# Nanobody substitutions against a ChpT C-terminal domain protein

The target was the histidine phosphotransferase ChpT C-terminal domain-containing protein from Paracoccaceae.

Target sequence: MTQDDLAGLVAVRICHDLVNPVGAIGNAADLMHELAGADTREELELVRQSATRASAMLRLLRLAFGAPADGTGGMSRSELHDVVMEGLGSRHVEMRWSGLEGPAVGLPAARCMALMALCGRSLLGMRGRITVTMAFDGAWPTGLAAEGESATLDADARAWLSGEPTHRLPEPRRVELALLPGALAAAGARLVSRSAPGSVLLTALPA

Starting nanobody (numbered sequentially, not by an antibody scheme): DVQLVESGGGLVQPGGSLRLSCAASESIFSINVMAWYRQGPGEQRELVAVIADDGDSAYADSVKGRFTISRDNAKNMVYLLMSNLRPEDTAVYYCNRFVKEPWGQGTQVTVSS

This is the structural model for those sequences.
Amino acid sequence: MTQDDLAGLVAVRICHDLVNPVGAIGNAADLMHELAGADTREELELVRQSATRASAMLRLLRLAFGAPADGTGGMSRSELHDVVMEGLGSRHVEMRWSGLEGPAVGLPAARCMALMALCGRSLLGMRGRITVTMAFDGAWPTGLAAEGESATLDADARAWLSGEPTHRLPEPRRVELALLPGALAAAGARLVSRSAPGSVLLTALPA
Amino acid sequence: DVQLVESGGGLVQPGGSLRLSCAASESIFSINVMAWYRQGPGEQRELVAVIADDGDSAYADSVKGRFTISRDNAKNMVYLLMSNLRPEDTAVYYCNRFVKEPWGQGTQVTVSS
Repeated sequence: MTQDDLAGLVAVRICHDLVNPVGAIGNAADLMHELAGADTREELELVRQSATRASAMLRLLRLAFGAPADGTGGMSRSELHDVVMEGLGSRHVEMRWSGLEGPAVGLPAARCMALMALCGRSLLGMRGRITVTMAFDGAWPTGLAAEGESATLDADARAWLSGEPTHRLPEPRRVELALLPGALAAAGARLVSRSAPGSVLLTALPA
Repeated sequence: DVQLVESGGGLVQPGGSLRLSCAASESIFSINVMAWYRQGPGEQRELVAVIADDGDSAYADSVKGRFTISRDNAKNMVYLLMSNLRPEDTAVYYCNRFVKEPWGQGTQVTVSS
């Protein structure tokens, strides 16, 4: 797996995730342009909702897939929580989060936690619960449980999460599974992944 | 349907030691990262230590060097050896999987002279 291959997959993933909200903005704007003297309140609300959704998705994807900043910044736990919750935007998934009252985390760790959330969402399937558990006074350990009827850690996901360099490329919608081990290593952590029927556990421990 | 049973708490003087034990059902214990938590009077529950199924562990800064977590996978047991105890370690101690529910009743540890 080369760096260029992963960069291309990230680009496709970002484009794919944004196509619907951007398309909805365009469609609503076209209708507003063509309406003469009619109430456009519904179309304006669709523009506002779609722009909000696109912005939330973009904030999450920038955090998870972006290059680290030059290392001096941090993110409050409440800000991290909001970026992840708003970016994932699912009524079918209950999210629980503990440890939000702790100190801010560094941006490399925040990126890892965003990637873990994307991984958990991907491995959960249609519906269920994601629980994020943060350390009280630092970035690590951090845990994520994905629990639901369809939650699974398939062989490909296991290989990507273990950091196997010769495993096949992921689909763009699963690219976070291949990115997470390297991001954790760069942030001074390592991943333990495990599963049982209806449950997938991702735990980042200090290296 | 056994879940979690914590034991080994008690009254100890400052500087003393205690060993807590946790018996967990196989369904809770098997693949999980196991953890000890504590909740002091009027405080939120906080993480103390974690241990993965391969023995790899991590600790809260407030207990590093004083507490040791261990596990016996054959017996589905987790232990917390607490040394050089301080009054601020006074709490109800809970065992659970790291990403957890439900909670057990806990075991009380009191450190006072």

All structures and binding effects were predicted from modeled interfaces rather than measured.

## 1. Asp56→Phe

The Asp56→Phe variant was predicted to bind worse than the starting design, which remained the current lead. This traded a CDR2 charge for an aromatic ring, but neither version docked reliably, so contacts could not explain the drop.

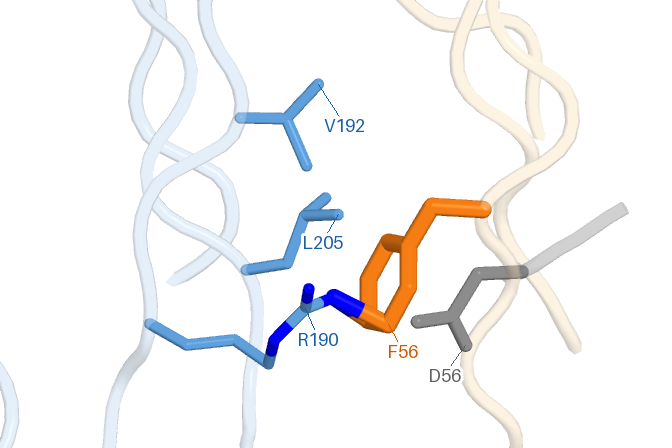
Asp56→Phe with target Arg190, Val192 and Leu205, showing the old side chain in gray, the new one in orange and the target in blue. Throughout, dashed lines are the polar contacts of just the one model drawn; some don't hold up in repeat predictions, and the text doesn't count them.

## 2. Lys100→Leu

Modeling suggested that Lys100→Leu enhanced recognition, and it became the current lead. The nanobody now had a defined pose, although this CDR3 leucine made no consistent target contact. Removing a flexible, charged side chain may have helped indirectly.

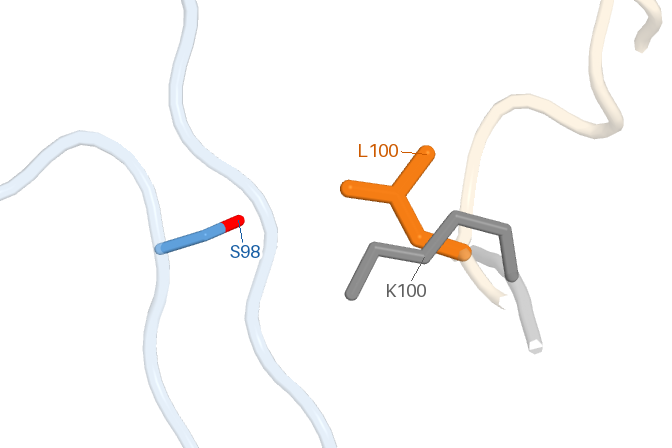
Lys100→Leu with target Ser98.

## 3. Val33→Gln + Val99→Ser

When Val33→Gln + Val99→Ser was modeled, the complex was greatly destabilized. CDR1 Val33 had rested against target Thr203, and CDR3 Val99 against target Thr131, Gly143, Leu144 and Ala145. The candidate had no reliable pose. Polar replacements probably weakened this packing, though neither could be blamed individually.

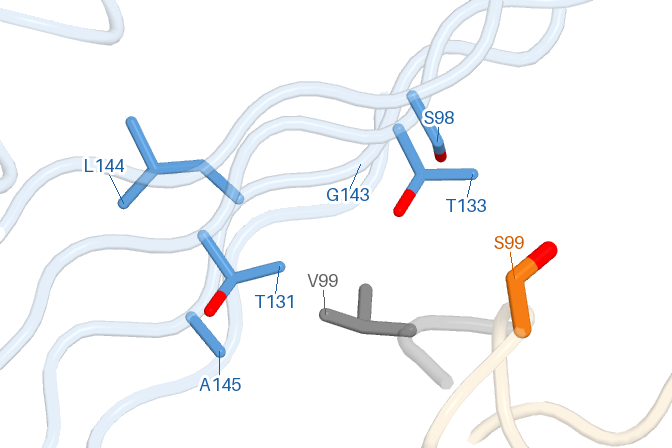
Val99→Ser laid onto the earlier design's pose, with target Thr131, Thr133 and Gly143 to Ala145.

## 4. Asn32→Arg

Against the current lead, Asn32→Arg computed as strongly negative for binding. CDR1 Asn32 had only grazed target Leu201, and the arginine candidate did not dock reliably. So faint a contact did not explain so large a loss.

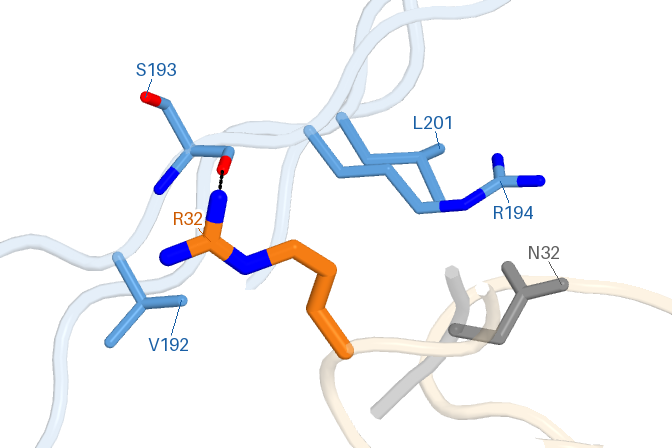
Asn32→Arg with target Val192, Ser193, Arg194 and Leu201.

## 5. Phe98→Leu

The Phe98→Leu variant was expected to bind worse. CDR3 Phe98 had covered target Thr133, Pro141, Thr142, Gly143 and Thr203, and with leucine the pose became uncertain. Glycine leaves room for a flat ring to lie against the strand, so shape probably mattered as well as hydrophobicity.

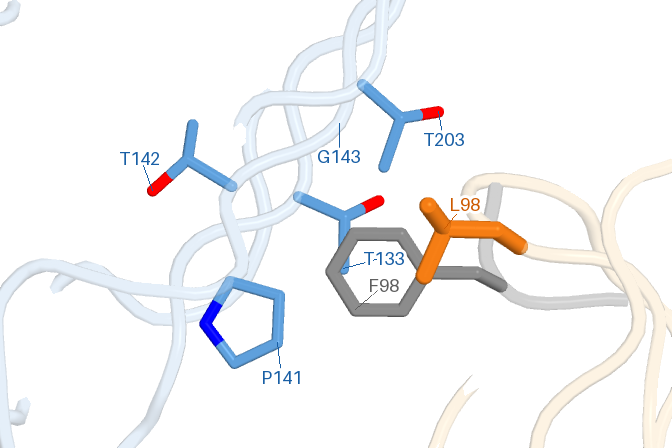
Phe98→Leu with target Thr133, Pro141 to Gly143 and Thr203.

## 6. Ala58→Asn

The model indicated that Ala58→Asn hindered recognition. The CDR2 alanine had sat against target Pro206, whereas asparagine gave no dependable pose. A larger, polar amide may have been a poor partner for the nonpolar proline ring.

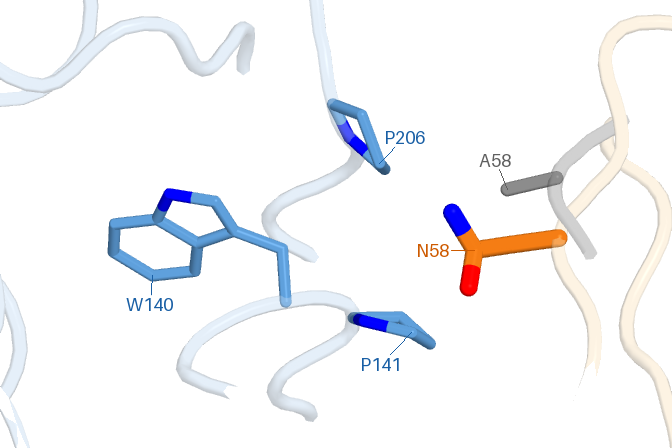
Ala58→Asn with target Trp140, Pro141 and Pro206.

## 7. Ile31→Gln + Phe98→Gln

With Ile31→Gln + Phe98→Gln, the modeled complex was much less stable. CDR1 Ile31 had lain along target Arg194, Ser195, Ala196 and Leu201, while Phe98 covered the patch around target Gly143. No clear pose remained. Losing the ring was a plausible cause, but both hydrophobic side chains went at once.

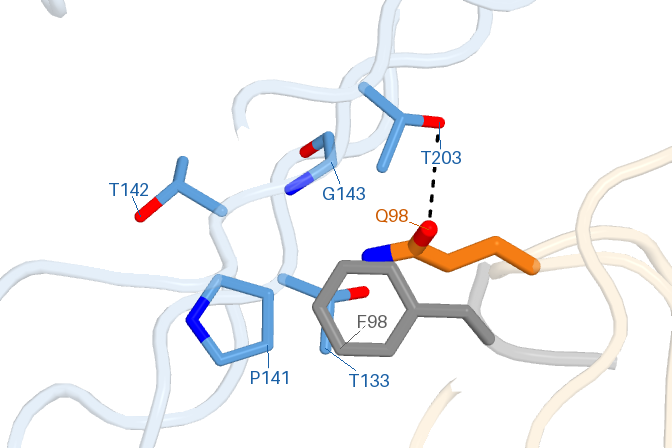
Phe98→Gln with target Thr133, Pro141 to Gly143 and Thr203.

## 8. Val99→Pro

Val99→Pro computed as positive for binding and joined Leu100 in the current lead. Proline kept valine's contacts with target Gly143, Leu144 and Ala145, exchanged Thr131 for Leu201, and added a backbone hydrogen bond to target Thr133. Its ring may have held CDR3 in a suitable shape.

Meanwhile, binder Ile31 gained a backbone hydrogen bond to target Arg194 but stopped packing against Arg194, Ser195 and Ala196.

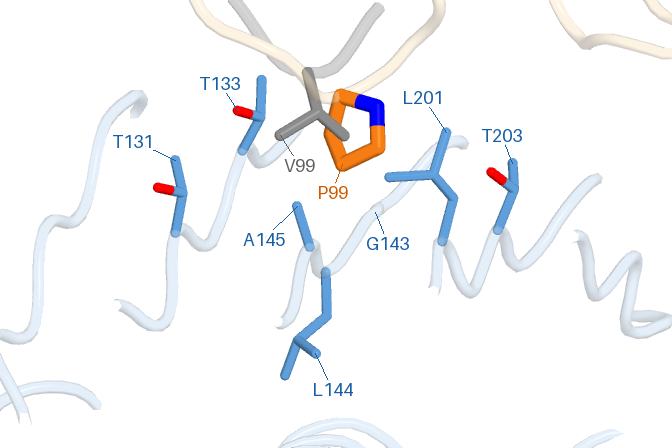
Val99→Pro with target Thr133, Gly143 to Ala145 and Leu201.

## 9. Phe98→Leu + Pro99→Lys

The Phe98→Leu + Pro99→Lys variant was predicted to bind far worse, and it lacked a reliable pose. Leu98 had already been unfavorable alone. Lysine probably added to the damage by putting a flexible, charged chain where proline had fitted against target Gly143 to Ala145 and Leu201.

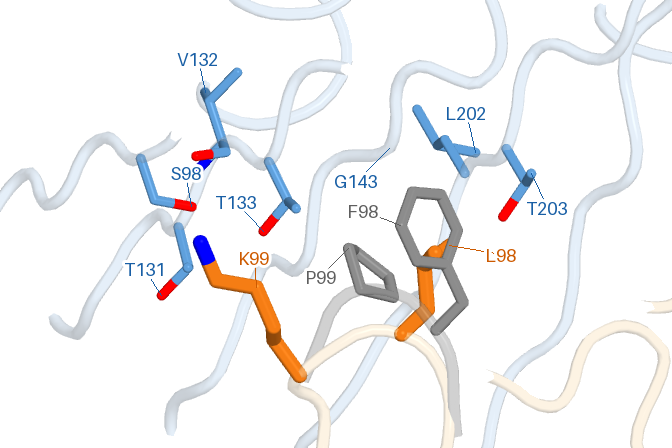
Phe98→Leu + Pro99→Lys laid onto the earlier design's pose, with target Thr131, Thr133, Gly143 and Thr203.

## 10. Ile31→Val + Leu100→Phe

Modeling suggested that Ile31→Val + Leu100→Phe improved recognition, and both entered the current lead. Binder Val31 only brushed target Arg194, without isoleucine's backbone hydrogen bond. Leu100 had by now been contacting target Glu147 and Leu201, and phenylalanine reached Ala145 too. That broader coverage may have helped, but neither substitution was tested alone.

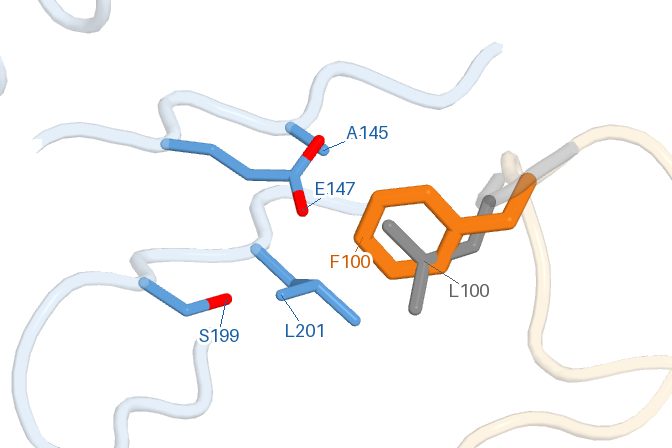
Leu100→Phe with target Ala145, Glu147, Ser199 and Leu201.

## 11. Ala52→Arg + Phe100→Ile

When Ala52→Arg + Phe100→Ile was modeled, the complex was sharply destabilized. CDR2 Ala52 had made no lasting contact. Arginine reached target Arg190, Val192 and Leu205, but brought its positive charge close to that of Arg190. Binder Ile100 kept only target Leu201, losing Ala145 and Glu147. Repulsion, reduced packing or both could have been responsible.

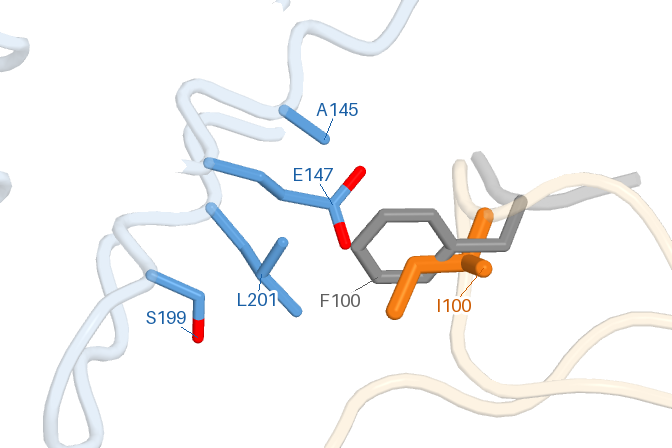
Phe100→Ile with target Ala145, Glu147, Ser199 and Leu201.

## 12. Val31→Pro + Val50→Tyr

Relative to the current lead, Val31→Pro + Val50→Tyr computed as very unfavorable for binding, with no settled pose. Val31 had only skimmed target Arg194, while CDR2 Val50 had rested on target Pro141. Proline may have distorted CDR1, or tyrosine may have crowded the interface.

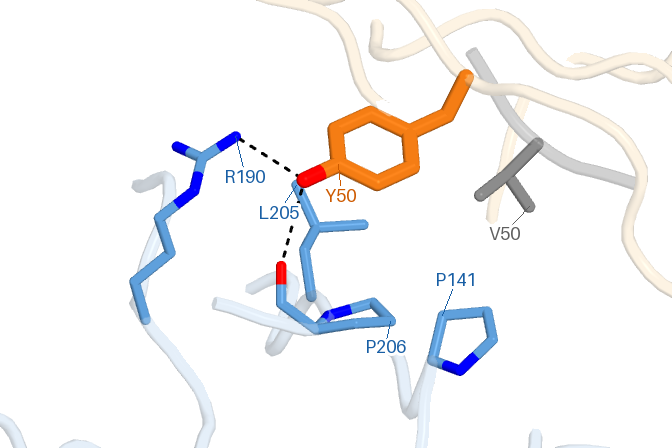
Val50→Tyr with target Pro141, Arg190, Leu205 and Pro206.

## 13. Val50→Leu + Asp53→Glu + Phe98→Ile

The Val50→Leu + Asp53→Glu + Phe98→Ile variant was expected to bind much worse, and its docking was uncertain. It lengthened both the side chain touching target Pro141 and the CDR2 acid that had formed a salt bridge with target Arg194. It also removed the Phe98 ring, a likely but not isolated cause.

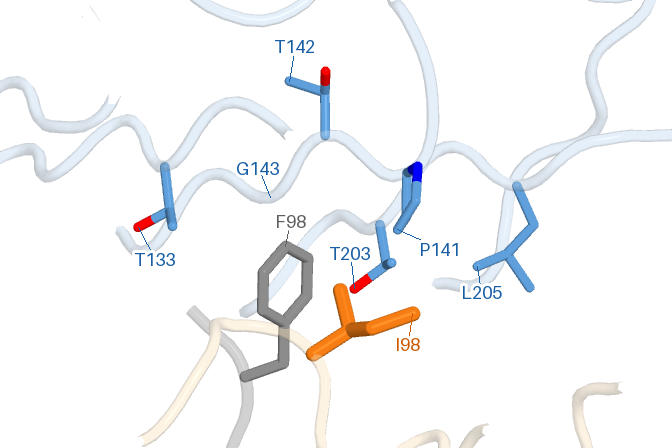
Phe98→Ile with target Thr133, Pro141 to Gly143, Thr203 and Leu205.

## 14. Asp56→Phe

The model indicated that Asp56→Phe weakened recognition relative to the current lead. Binder Asp56 had formed a salt bridge with target Arg190. Phenylalanine lay against target Leu205 and Pro206 instead, and binder Ala58 lost contact with target Pro141. In this pose, the new packing apparently did not repay those losses.

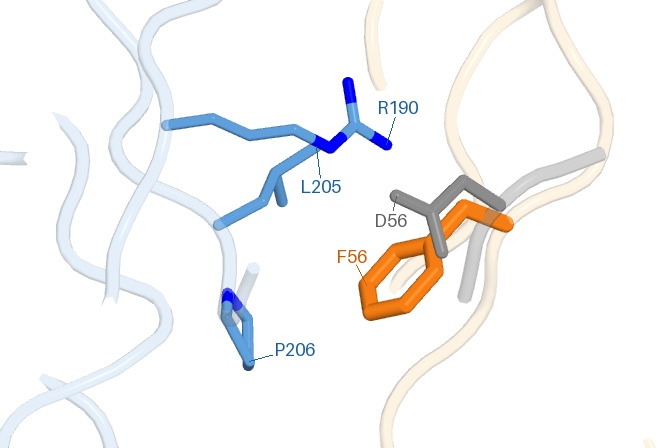
Asp56→Phe with target Arg190, Leu205 and Pro206.

## 15. Asn32→Arg + Asp56→Phe + Phe100→Leu

With Asn32→Arg + Asp56→Phe + Phe100→Leu, the modeled complex was stabilized, and all three entered the current lead. Where Asn32 had grazed target Leu201, arginine packed against target Val192 and hydrogen-bonded to the Ser193 backbone. Phe56 gave up the Arg190 salt bridge but covered target Pro141, Leu205 and Pro206. Leu100 kept target Glu147 and Leu201 while losing Ala145.

The pose also shifted. Framework Leu47 moved from target Pro141 to Ala135 and Phe136, and binder Ala58 also reached Phe136. Binder Val50 left target Pro141, and binder Gln44 left target Glu101. Arg32 and Phe56 had each been unfavorable alone, so their fit probably depended on this new arrangement.

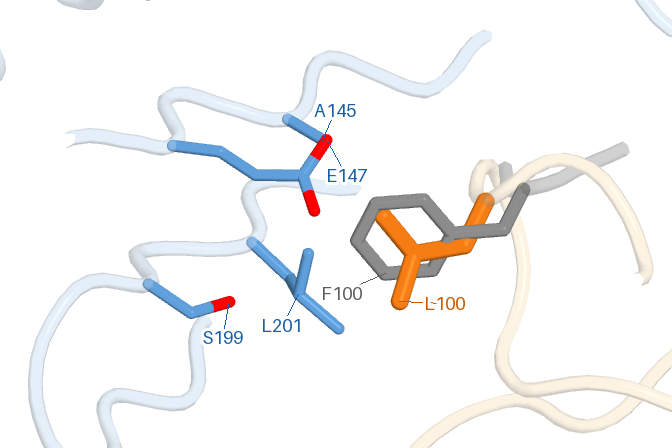
Phe100→Leu with target Ala145, Glu147, Ser199 and Leu201.

## 16. Phe98→Arg

Phe98→Arg computed as strongly negative for binding and was not kept. The ring had been covering target Thr133, Ala135, Pro141 to Gly143 and Thr203, and arginine left no reliable pose. That uncharged patch presumably offered nothing to offset burying a charge.

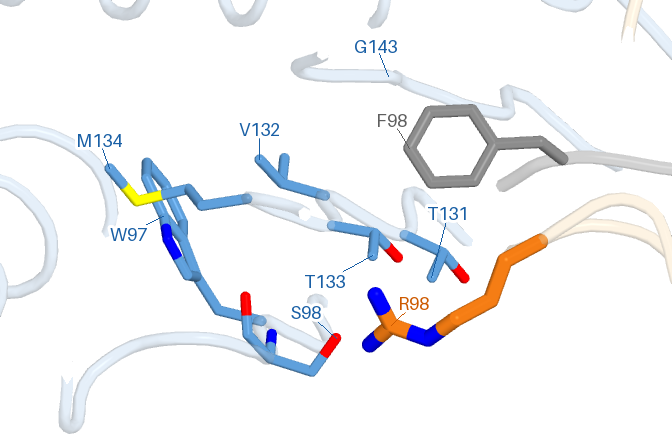
Phe98→Arg laid onto the earlier design's pose, with target Thr131, Thr133, Met134 and Gly143.

## The final design and the target's preferences

Candidate 15 was the best overall, with a confidently modeled interface and far better predicted binding than the start. It carried Ile31→Val + Asn32→Arg + Asp56→Phe + Val99→Pro + Lys100→Leu.

Final sequence: DVQLVESGGGLVQPGGSLRLSCAASESIFSVRVMAWYRQGPGEQRELVAVIADDGFSAYADSVKGRFTISRDNAKNMVYLLMSNLRPEDTAVYYCNRFPLEPWGQGTQVTVSS

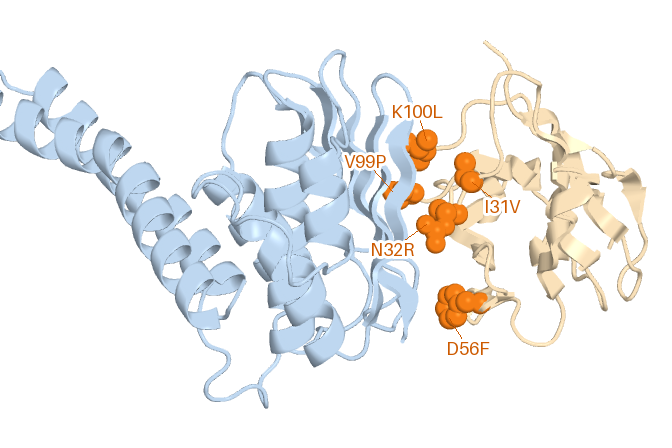
The final complex, with the target in pale blue, the binder in pale orange and side chains that differ from the start as orange spheres.

The predictions favored a hydrophobic CDR3 lying across the target's strands: aromatic Phe98 over Gly143 and its neighbors, compact Pro99 beside it, and leucine or phenylalanine at binder position 100 against target Leu201. They also supported keeping binder Val33 and Ala58 small and nonpolar.

Binder Arg32 against target Val192 and Ser193, and binder Phe56 against target Pro141, Leu205 and Pro206, were favored only together and alongside Leu100. At the edges, binder Asp54 paired with target Arg190, and binder Glu101 with target Arg96.

The predictions argued most clearly against replacing Phe98. From combined substitutions only, they also disfavored serine or lysine at binder position 99, larger side chains at 50, and a positive charge at 52 facing target Arg190.